Designing a minibinder against a bacterial DUF3047 domain, edit by edit

The target is a DUF3047 domain-containing protein from bacteria, and the chain used here may be only one domain of it. The binder is a small helix-and-strand protein that was edited repeatedly, with each new design compared against the best one so far, called the template. All structures here are computed, and every statement about binding is a prediction drawn from a modelled interface, not a measurement.

Target sequence: MPLARWSTDSAEIVERIAFRLRAEAPANSRLLLWARHGRSVLLHLTSLRVSIRNGWLLANLLVETEPTGRRLLQFVLYLGDDGDSDGTRAGATIHTDSREGGQLVQLWGEDLQRAVWDGVLDIVEGSLHLAESRHRGLPLSLLGFSCSGNQLHVDIQAGEGA

Starting binder sequence: MLTIFLGKSSYEPIRKALKQQKDGGKKTLKIKDDNGKEVIFKFHLDEDGMLIIDVDVDEDEEDKAIKLLLKFLKSGSKEELEEFFKEDE

The two are predicted to dock like this:
């Protein structure tokens, strides 16, 4: 039984993912160009949307390269629902509806997925810090995180984790 | 006005060439579209070294400008991009 549960909606998740994508760019950046090895991708940052389903977090982002044009990428994260998993075994895939999108995923998918994950993990870490400030002197650990009720849930327990 | 920030895994040859310019890392790129109209891209570095590309176009022209920029960046070899961004003198 958790000591505490912190829950957040898609708006905060969008905000954290966008922060990770922007890195050092201004917080209101609309267009961000990533480039390496003679290849580039333009990120349409204001297109970022997050939907939360039981067990799943879905993130959509418009990206653009010269060979593929503008494509919608969907990041599908399995986080588990209430009582299903500890969330640490979450998996992720990237979907697109075209063969040209597959080339985008091959070139940039790992970097994009990392930003999405880092945004989710920022929320998990923030929730633990909030719990620590509220329960000073009590050792706390993450019990798990999951998605249900259109929210991301972070469950926190007393004691050291495994 | 269209503004594009160059983020993660930035184009290092462009950043390096701009840092070597004497007026603080500014360069103008002019590309003609299919109708012969010039689109002007102003490259510059902010105080933290972030590459910024400003394009003076109306909203209905942004998609064309983006396509021109991405085509330029794809077609340029490392040497061609370095040569373009070098100081003329």
């Amino acid at each position: 039984m958790p000591l505490a549960r912190w829950s957040t909606d898609s708006a905060e998740i969008v905000e954290r993912i966008a922060f990770r994508l922007r890195a050092e760019a201004p917080a209101n950046s609309r267009l961000l160009l990533w480039a390496r090895h003679g290849r580039s991708v333009l990120l349409h940052l204001t297109s970022l949307r997050v939907s939360i389903r039981n067990g799943w977090l879905l993130a959509n982002l418009l990206v653009e390269t010269e060979p593929t044009g503008r494509r919608l990428l969907q990041f599908v994260l399995y986080l588990g629902d209430d009582g299903d998993s500890d969330g640490t075994r979450a998996g992720a895939t990237i979907h697109t509806d075209s063969r040209e999108g597959g080339q985008l995923v091959q070139l940039w998918g790992e970097d994009l997925q990392r930003a999405v994950w880092d945004g989710v993990l920022d929320i998990v870490e923030g929730s633990l810090h909030l719990a620590e400030s509220r329960h000073r002197g009590l050792p706390l650990s993450l019990l798990g995180f999951s998605c249900s009720g259109n929210q991301l849930h972070v469950d926190i327990q007393a004691g050291e984790g495994a | 006005m269209l503004t594009i920030f160059l983020g993660k895994s930035s184009y290092e040859p462009i950043r390096k060439a701009l840092k070597q310019q004497k007026d603080g890392g500014k360069k103008t790129l002019k590309i003609k579209d299919d109708n012969g109209k010039e689109v002007i891209f102003k490259f510059h570095l902010d105080e933290d070294g972030m590459l910024i590309i400003d394009v003076d176009v109306d909203e209905d022209e942004e998609d064309k400008a983006i396509k021109l920029l991405l085509k330029f960046l794809k077609s340029g070899s490392k040497e061609e991009l370095e040569e373009f961004f070098k100081e003329d003198e």

The site on the target mixes greasy and charged surface. Its strands offer L31, L32, L33, W34, A35 and L42, with S40, E64, T65 and R70 close by. Its loops add E24, A25, P26, S29, R30, G38 and E66. The starting binder met this surface with two main elements. In strand 1, I4 and L6 rested against the target's leucines, F5 covered A25, P26 and S29, and the backbones of F5 and G7 hydrogen-bonded to the target's backbone at L31 and L33. In helix 2, E62 and D63 formed salt bridges with the target's R30 and R70, I66 sat against L42, and L70 lay over E64, T65 and E66. Y11 in helix 1 touched A35, and M50 in strand 4 covered E24 and A25.

The first design carried two edits, S9D in helix 1 and K74L in helix 2. Now, when it comes to S9D with K74L, binding to the target was predicted to stay about where it was, so the template did not change. The binder's K74 had contacted the target's E66 and P67 and formed a salt bridge with E66; L74 kept only the contact with P67. D9, like S9 before it, made little contact. Nearby, S10 gained a contact with W34 while I4 lost one with L42. Leucine cannot replace lysine's charge pairing, but these mixed shifts may have roughly cancelled.

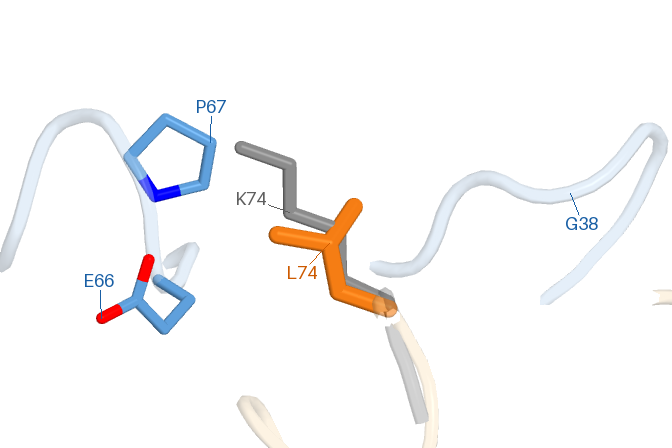
Close-up of K74L, with the old side chain in gray, the new one in orange and the target's G38, E66 and P67 in blue. The close-ups each come from a single predicted structure, whose polar contacts are dashed; some don't hold up in repeat predictions, and the text doesn't count them.

The second design combined K8G in helix 1 with L70H in helix 2. The predicted affinity of the K8G and L70H variant, set against the template, came out far behind, and the template stayed. K8 had no steady partner on the target, whereas L70 covered E64, T65 and E66. The model could not place this variant reliably, so its new contacts can't be read. Swapping greasy leucine for more polar histidine is a plausible cause, but the two edits were not separated.

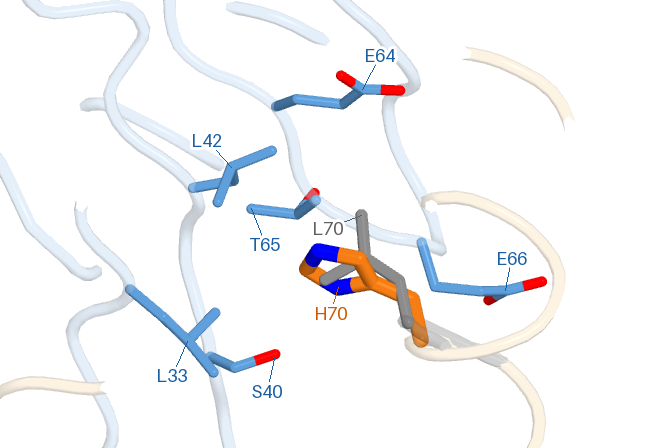
Close-up of L70H laid onto the earlier design's pose, with the target's L33, S40, L42, E64, T65 and E66.

Next came K8E alone, which reversed the charge at that position in helix 1. The sequence containing K8E was predicted to bind the target with about the same tightness, and it was not carried forward. E8 did find partners that K8 lacked: it lay against the target's W34 and A35 and formed a salt bridge with R36, while L73 in helix 2 gained a contact with L33. Opposite charges explain the new salt bridge, but the contacts don't show why it brought no predicted gain.

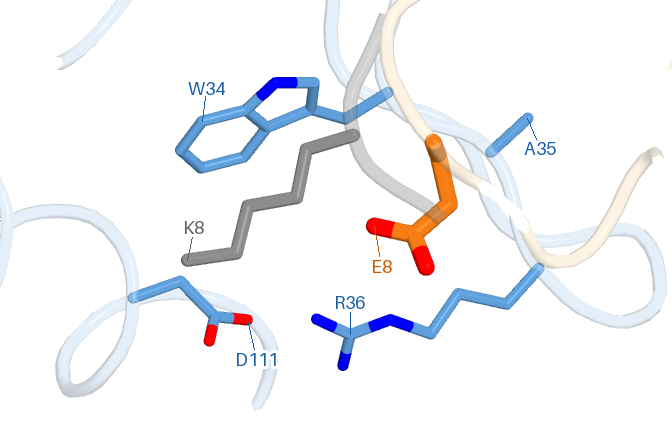
Close-up of K8E, with the target's W34, A35, R36 and D111.

The following design returned to position 74 with a single edit, K74S. Now, when it comes to K74S, binding to the target was predicted to get better, and the edit joined the template. The salt bridge with the target's E66 was gone, as was the contact with P67, leaving S74 touching E66 only. On contacts alone this looks like a loss, so they don't explain the gain. One inference is that a small polar residue suits this spot better than a long side chain, whether charged like lysine or greasy like leucine.

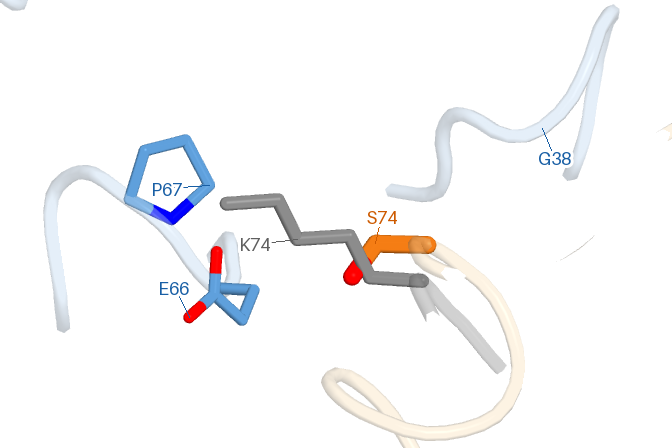
Close-up of K74S, with the target's G38, E66 and P67.

L70F then changed one residue in helix 2. The predicted affinity of the L70F variant, set against the template, came out far behind, and the edit was dropped. The phenylalanine kept leucine's contacts with the target's E64, T65 and E66 and added L33 and S40. More contact did not mean better predicted binding. Phenylalanine is larger and more rigid than leucine, so it may simply be too big for this part of the surface.

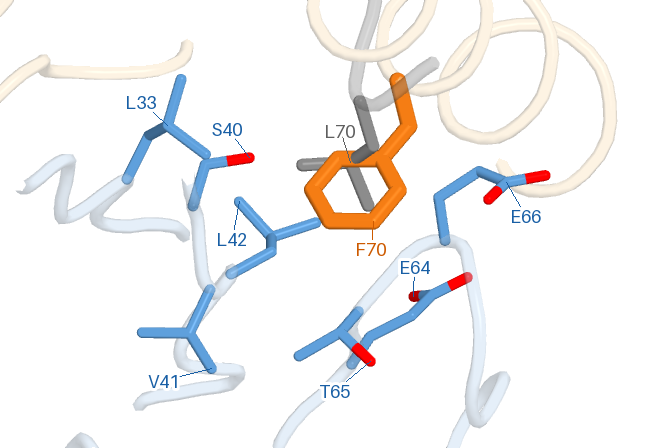
Close-up of L70F, with the target's L33, S40, V41, L42, E64, T65 and E66.

The next design held four edits: T3V and L6N in strand 1, Y11H in helix 1 and L70M in helix 2. The sequence containing all four was predicted to bind the target far more loosely, and the template was kept. Before the change, L6 sat against the target's L33, Y11 against A35 and L70 over E64, T65 and E66, while T3 made only slight contact with L31. The modelled pose was too uncertain to show what replaced them. Placing polar asparagine where leucine had met a leucine is one likely cost, though no single edit can be blamed.

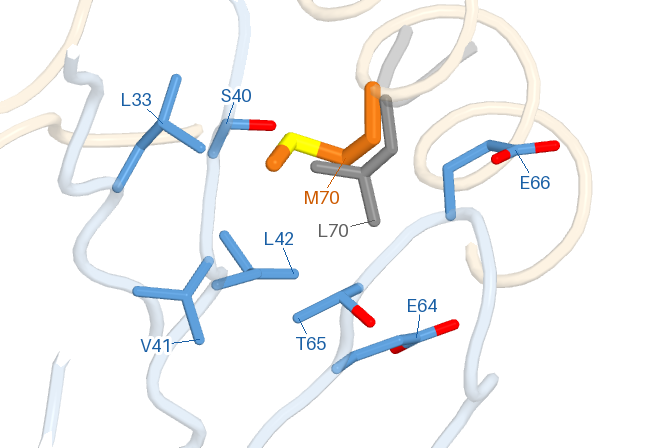
Close-up of L70M laid onto the earlier design's pose, with the target's L33, S40, V41, L42, E64, T65 and E66.

Another group followed: F5Y in strand 1, G7Q in the loop after it, and F84I and F85L in helix 3. Now, when it comes to this set of four, binding to the target was predicted to get better, and all four edits were carried forward. Y5 kept the contacts of F5 with A25, P26 and S29, along with the backbone hydrogen bonds to L31 and L33. Q7 kept the backbone bond to L33 and also reached W34, and S10 gained a contact with A35. Positions 84 and 85 had no steady target contact before or after. Glutamine has a side chain to lay against W34 where glycine has none, which may have helped, but the edits were not tested apart.

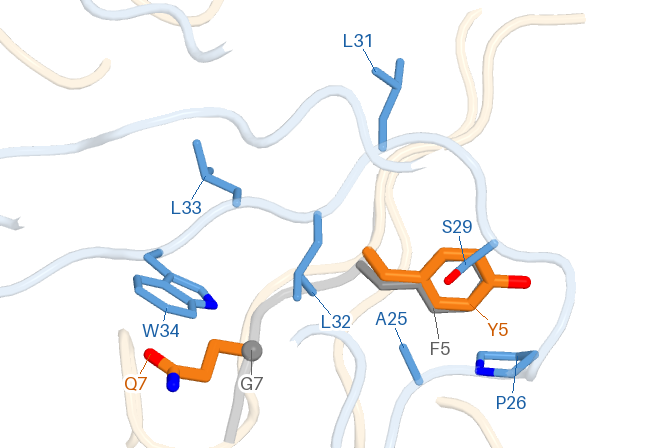
Close-up of F5Y and G7Q, with the target's A25, P26, S29, L31, L32, L33 and W34.

M50N changed a residue in strand 4. The predicted affinity of the M50N variant, set against the template, came out behind, and the edit was not kept. M50 had covered the target's E24 and A25; N50 made only faint contact with E24, A25 and P26. K8 formed a new salt bridge with E24, but that did not make up the difference. Asparagine is shorter and more polar than methionine, so lost greasy contact is the likely reason.

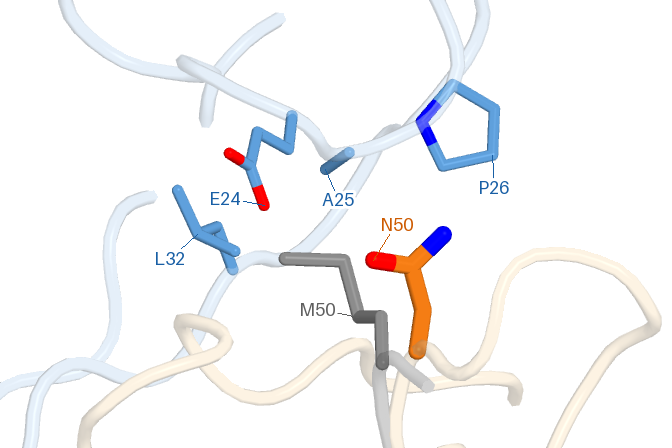
Close-up of M50N, with the target's E24, A25, P26 and L32.

The next design combined Y5L and L6F in strand 1 with E62L and D63N in helix 2. The sequence containing these four edits was predicted to bind the target far more loosely, and the template stayed. In the template, Y5 covered A25, P26 and S29, L6 met L33, and E62 and D63 formed salt bridges with the target's R30 and R70. The variant's pose was too uncertain to read. Neither leucine nor asparagine carries the negative charge those arginines had been paired with, which is a reasonable suspect among four simultaneous changes.

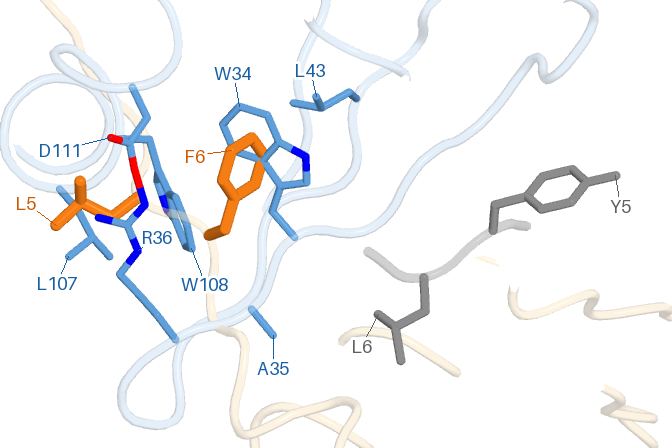
Close-up of Y5L and L6F laid onto the earlier design's pose, with the target's W34, A35, R36, L43, L107, W108 and D111.

S10H followed, a single edit in helix 1. Now, when it comes to S10H, binding to the target was predicted to get worse, so serine remained. The side chain of S10 hydrogen-bonded to the backbone of the target's A35 and rested against that residue. H10 kept both interactions and added contact with R36, so the listed contacts show no loss. Histidine is much bulkier than serine, and that extra size may be what this position tolerates poorly.

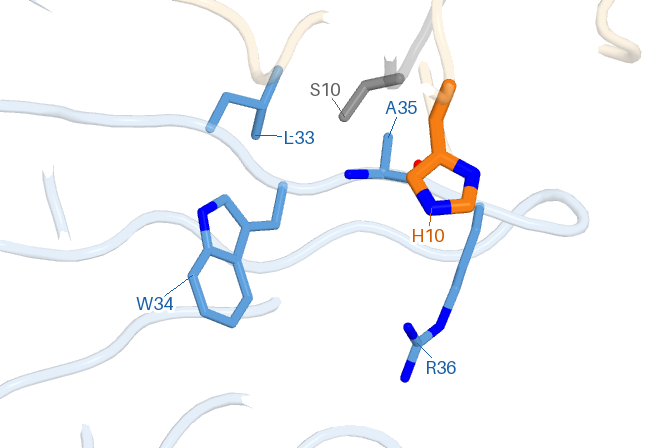
Close-up of S10H, with the target's L33, W34, A35 and R36.

Q7K swapped the loop glutamine for lysine. The predicted affinity of the Q7K variant, set against the template, came out behind, and Q7 was retained. The contacts were unchanged: the backbone hydrogen bond to the target's L33 remained, and the side chain still lay against W34. They therefore don't explain the drop. The plain difference is lysine's positive charge, which may be less welcome here than neutral glutamine.

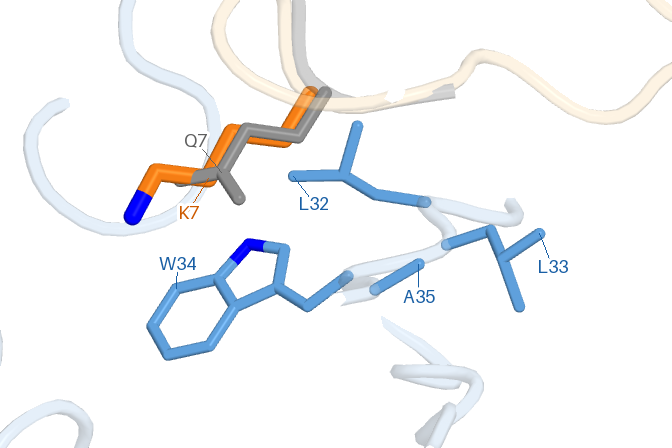
Close-up of Q7K, with the target's L32, L33, W34 and A35.

The next design carried L6I in strand 1 and E62H, D63I and L70V in helix 2. The sequence containing these edits was predicted to bind the target far more loosely, and none was kept. They replaced the leucine facing the target's L33, both acids paired with R30 and R70, and the leucine over E64, T65 and E66. The model gave no dependable pose. Losing two negative charges opposite arginines probably hurt, but the share owed to each edit is unknown.

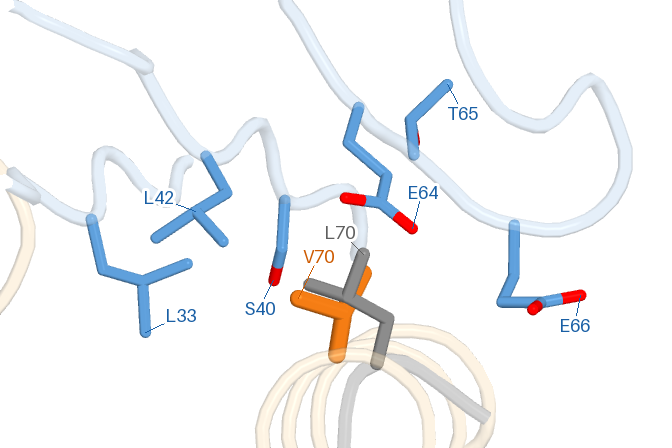
Close-up of L70V, with the target's L33, S40, L42, E64, T65 and E66.

L6Q in strand 1 and I66T in helix 2 came as a pair. Now, when it comes to L6Q with I66T, binding to the target was predicted to get far worse, and the template was unchanged. L6 had met the target's L33 and I66 its L42, both greasy partners. The new pose could not be trusted in detail. Both edits put a more polar side chain against leucine, a poor match in general, though either one could have done most of the damage.

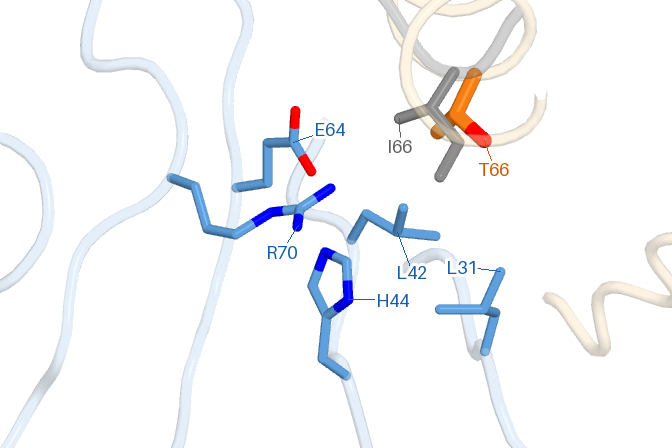
Close-up of I66T laid onto the earlier design's pose, with the target's L31, L42, H44, E64 and R70.

Another pair joined Y11S in helix 1 to L70M in helix 2. The predicted affinity of the Y11S and L70M variant, set against the template, came out behind, and neither edit was kept. Y11 had touched the target's A35, while S11 had no steady partner. M70 moved off E64, T65 and E66 and onto L33, S40, V41 and L42. Serine is too small to replace tyrosine's ring, which may account for part of the drop; the methionine's share can't be separated.

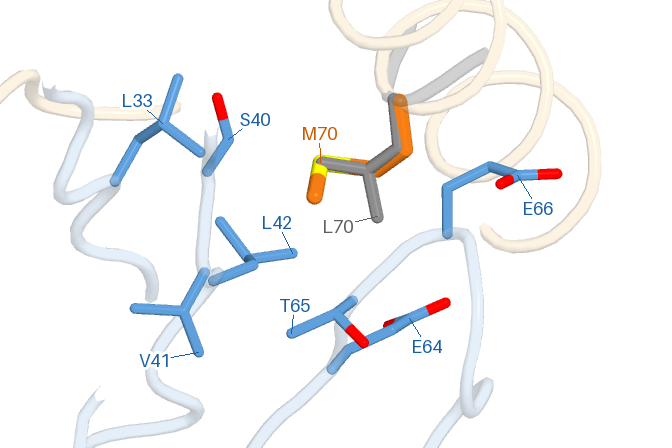
Close-up of L70M, with the target's L33, S40, V41, L42, E64, T65 and E66.

Y11F in helix 1 was then paired with D34E in a loop. The sequence containing Y11F and D34E was predicted to bind the target more tightly, and both edits entered the template. F11 kept the contact with the target's A35 and added one with L33. Position 34 had no steady target contact with either residue. Phenylalanine keeps the ring but drops tyrosine's polar hydroxyl, which may suit these greasy neighbors, although D34E was not tested separately.

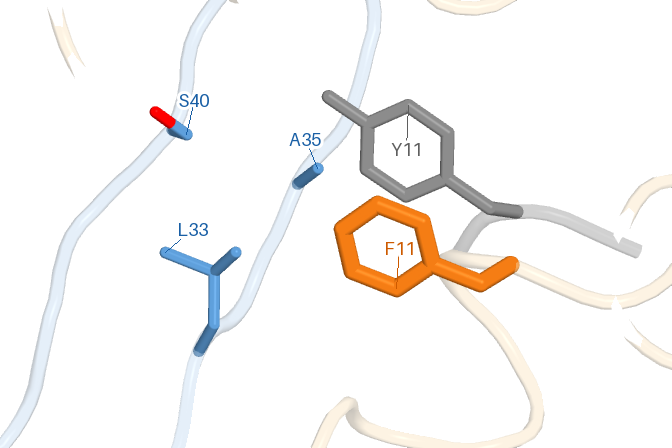
Close-up of Y11F, with the target's L33, A35 and S40.

That design was the best of the series, and it was predicted to bind far better than the starting one. It combines K74S, F5Y, G7Q, F84I, F85L, Y11F and D34E.

Best binder sequence: MLTIYLQKSSFEPIRKALKQQKDGGKKTLKIKDENGKEVIFKFHLDEDGMLIIDVDVDEDEEDKAIKLLLKFLSSGSKEELEEILKEDE

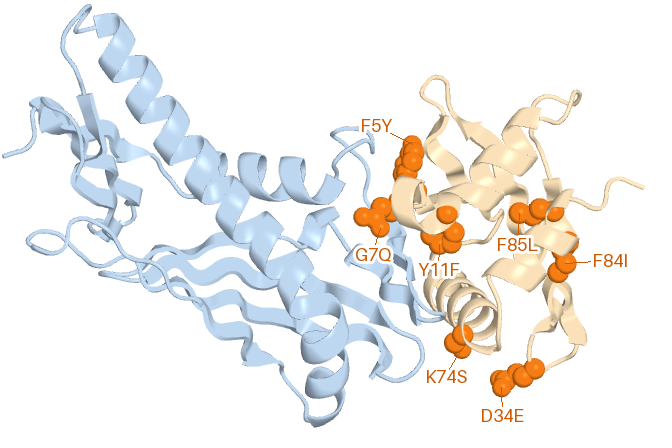
The whole complex, with the target in pale blue, the binder in pale orange and the side chains that differ from the start shown as orange spheres.

What does this target want from a binder? The predictions favor a first strand whose backbone hydrogen-bonds to L31 and L33, with an aromatic residue at 5 over P26 and S29 and leucine at 6 against L33. Every replacement of L6 fell far behind, though always alongside other edits. Position 7 favors neutral glutamine over lysine. In helix 1, position 10 favors small serine over histidine, and position 11 seems to favor an aromatic ring, best as phenylalanine, near L33 and A35.

In helix 2, leucine at 70 is the clearest preference: phenylalanine alone was far worse, and designs with histidine, valine or methionine there also lost ground, though with other edits present. Acids at 62 and 63 suit the target's R30 and R70, and a greasy residue at 66 suits L42, but those lessons rest on grouped edits. Methionine at 50 is favored over asparagine beside E24 and A25, and a small serine at 74 over lysine near E66. The things to avoid are polar residues facing the leucines, lost negative charge opposite the arginines, and extra bulk at 10 or 70. More contact was no guarantee of better predicted binding, as L70F, K8E and S10H all showed.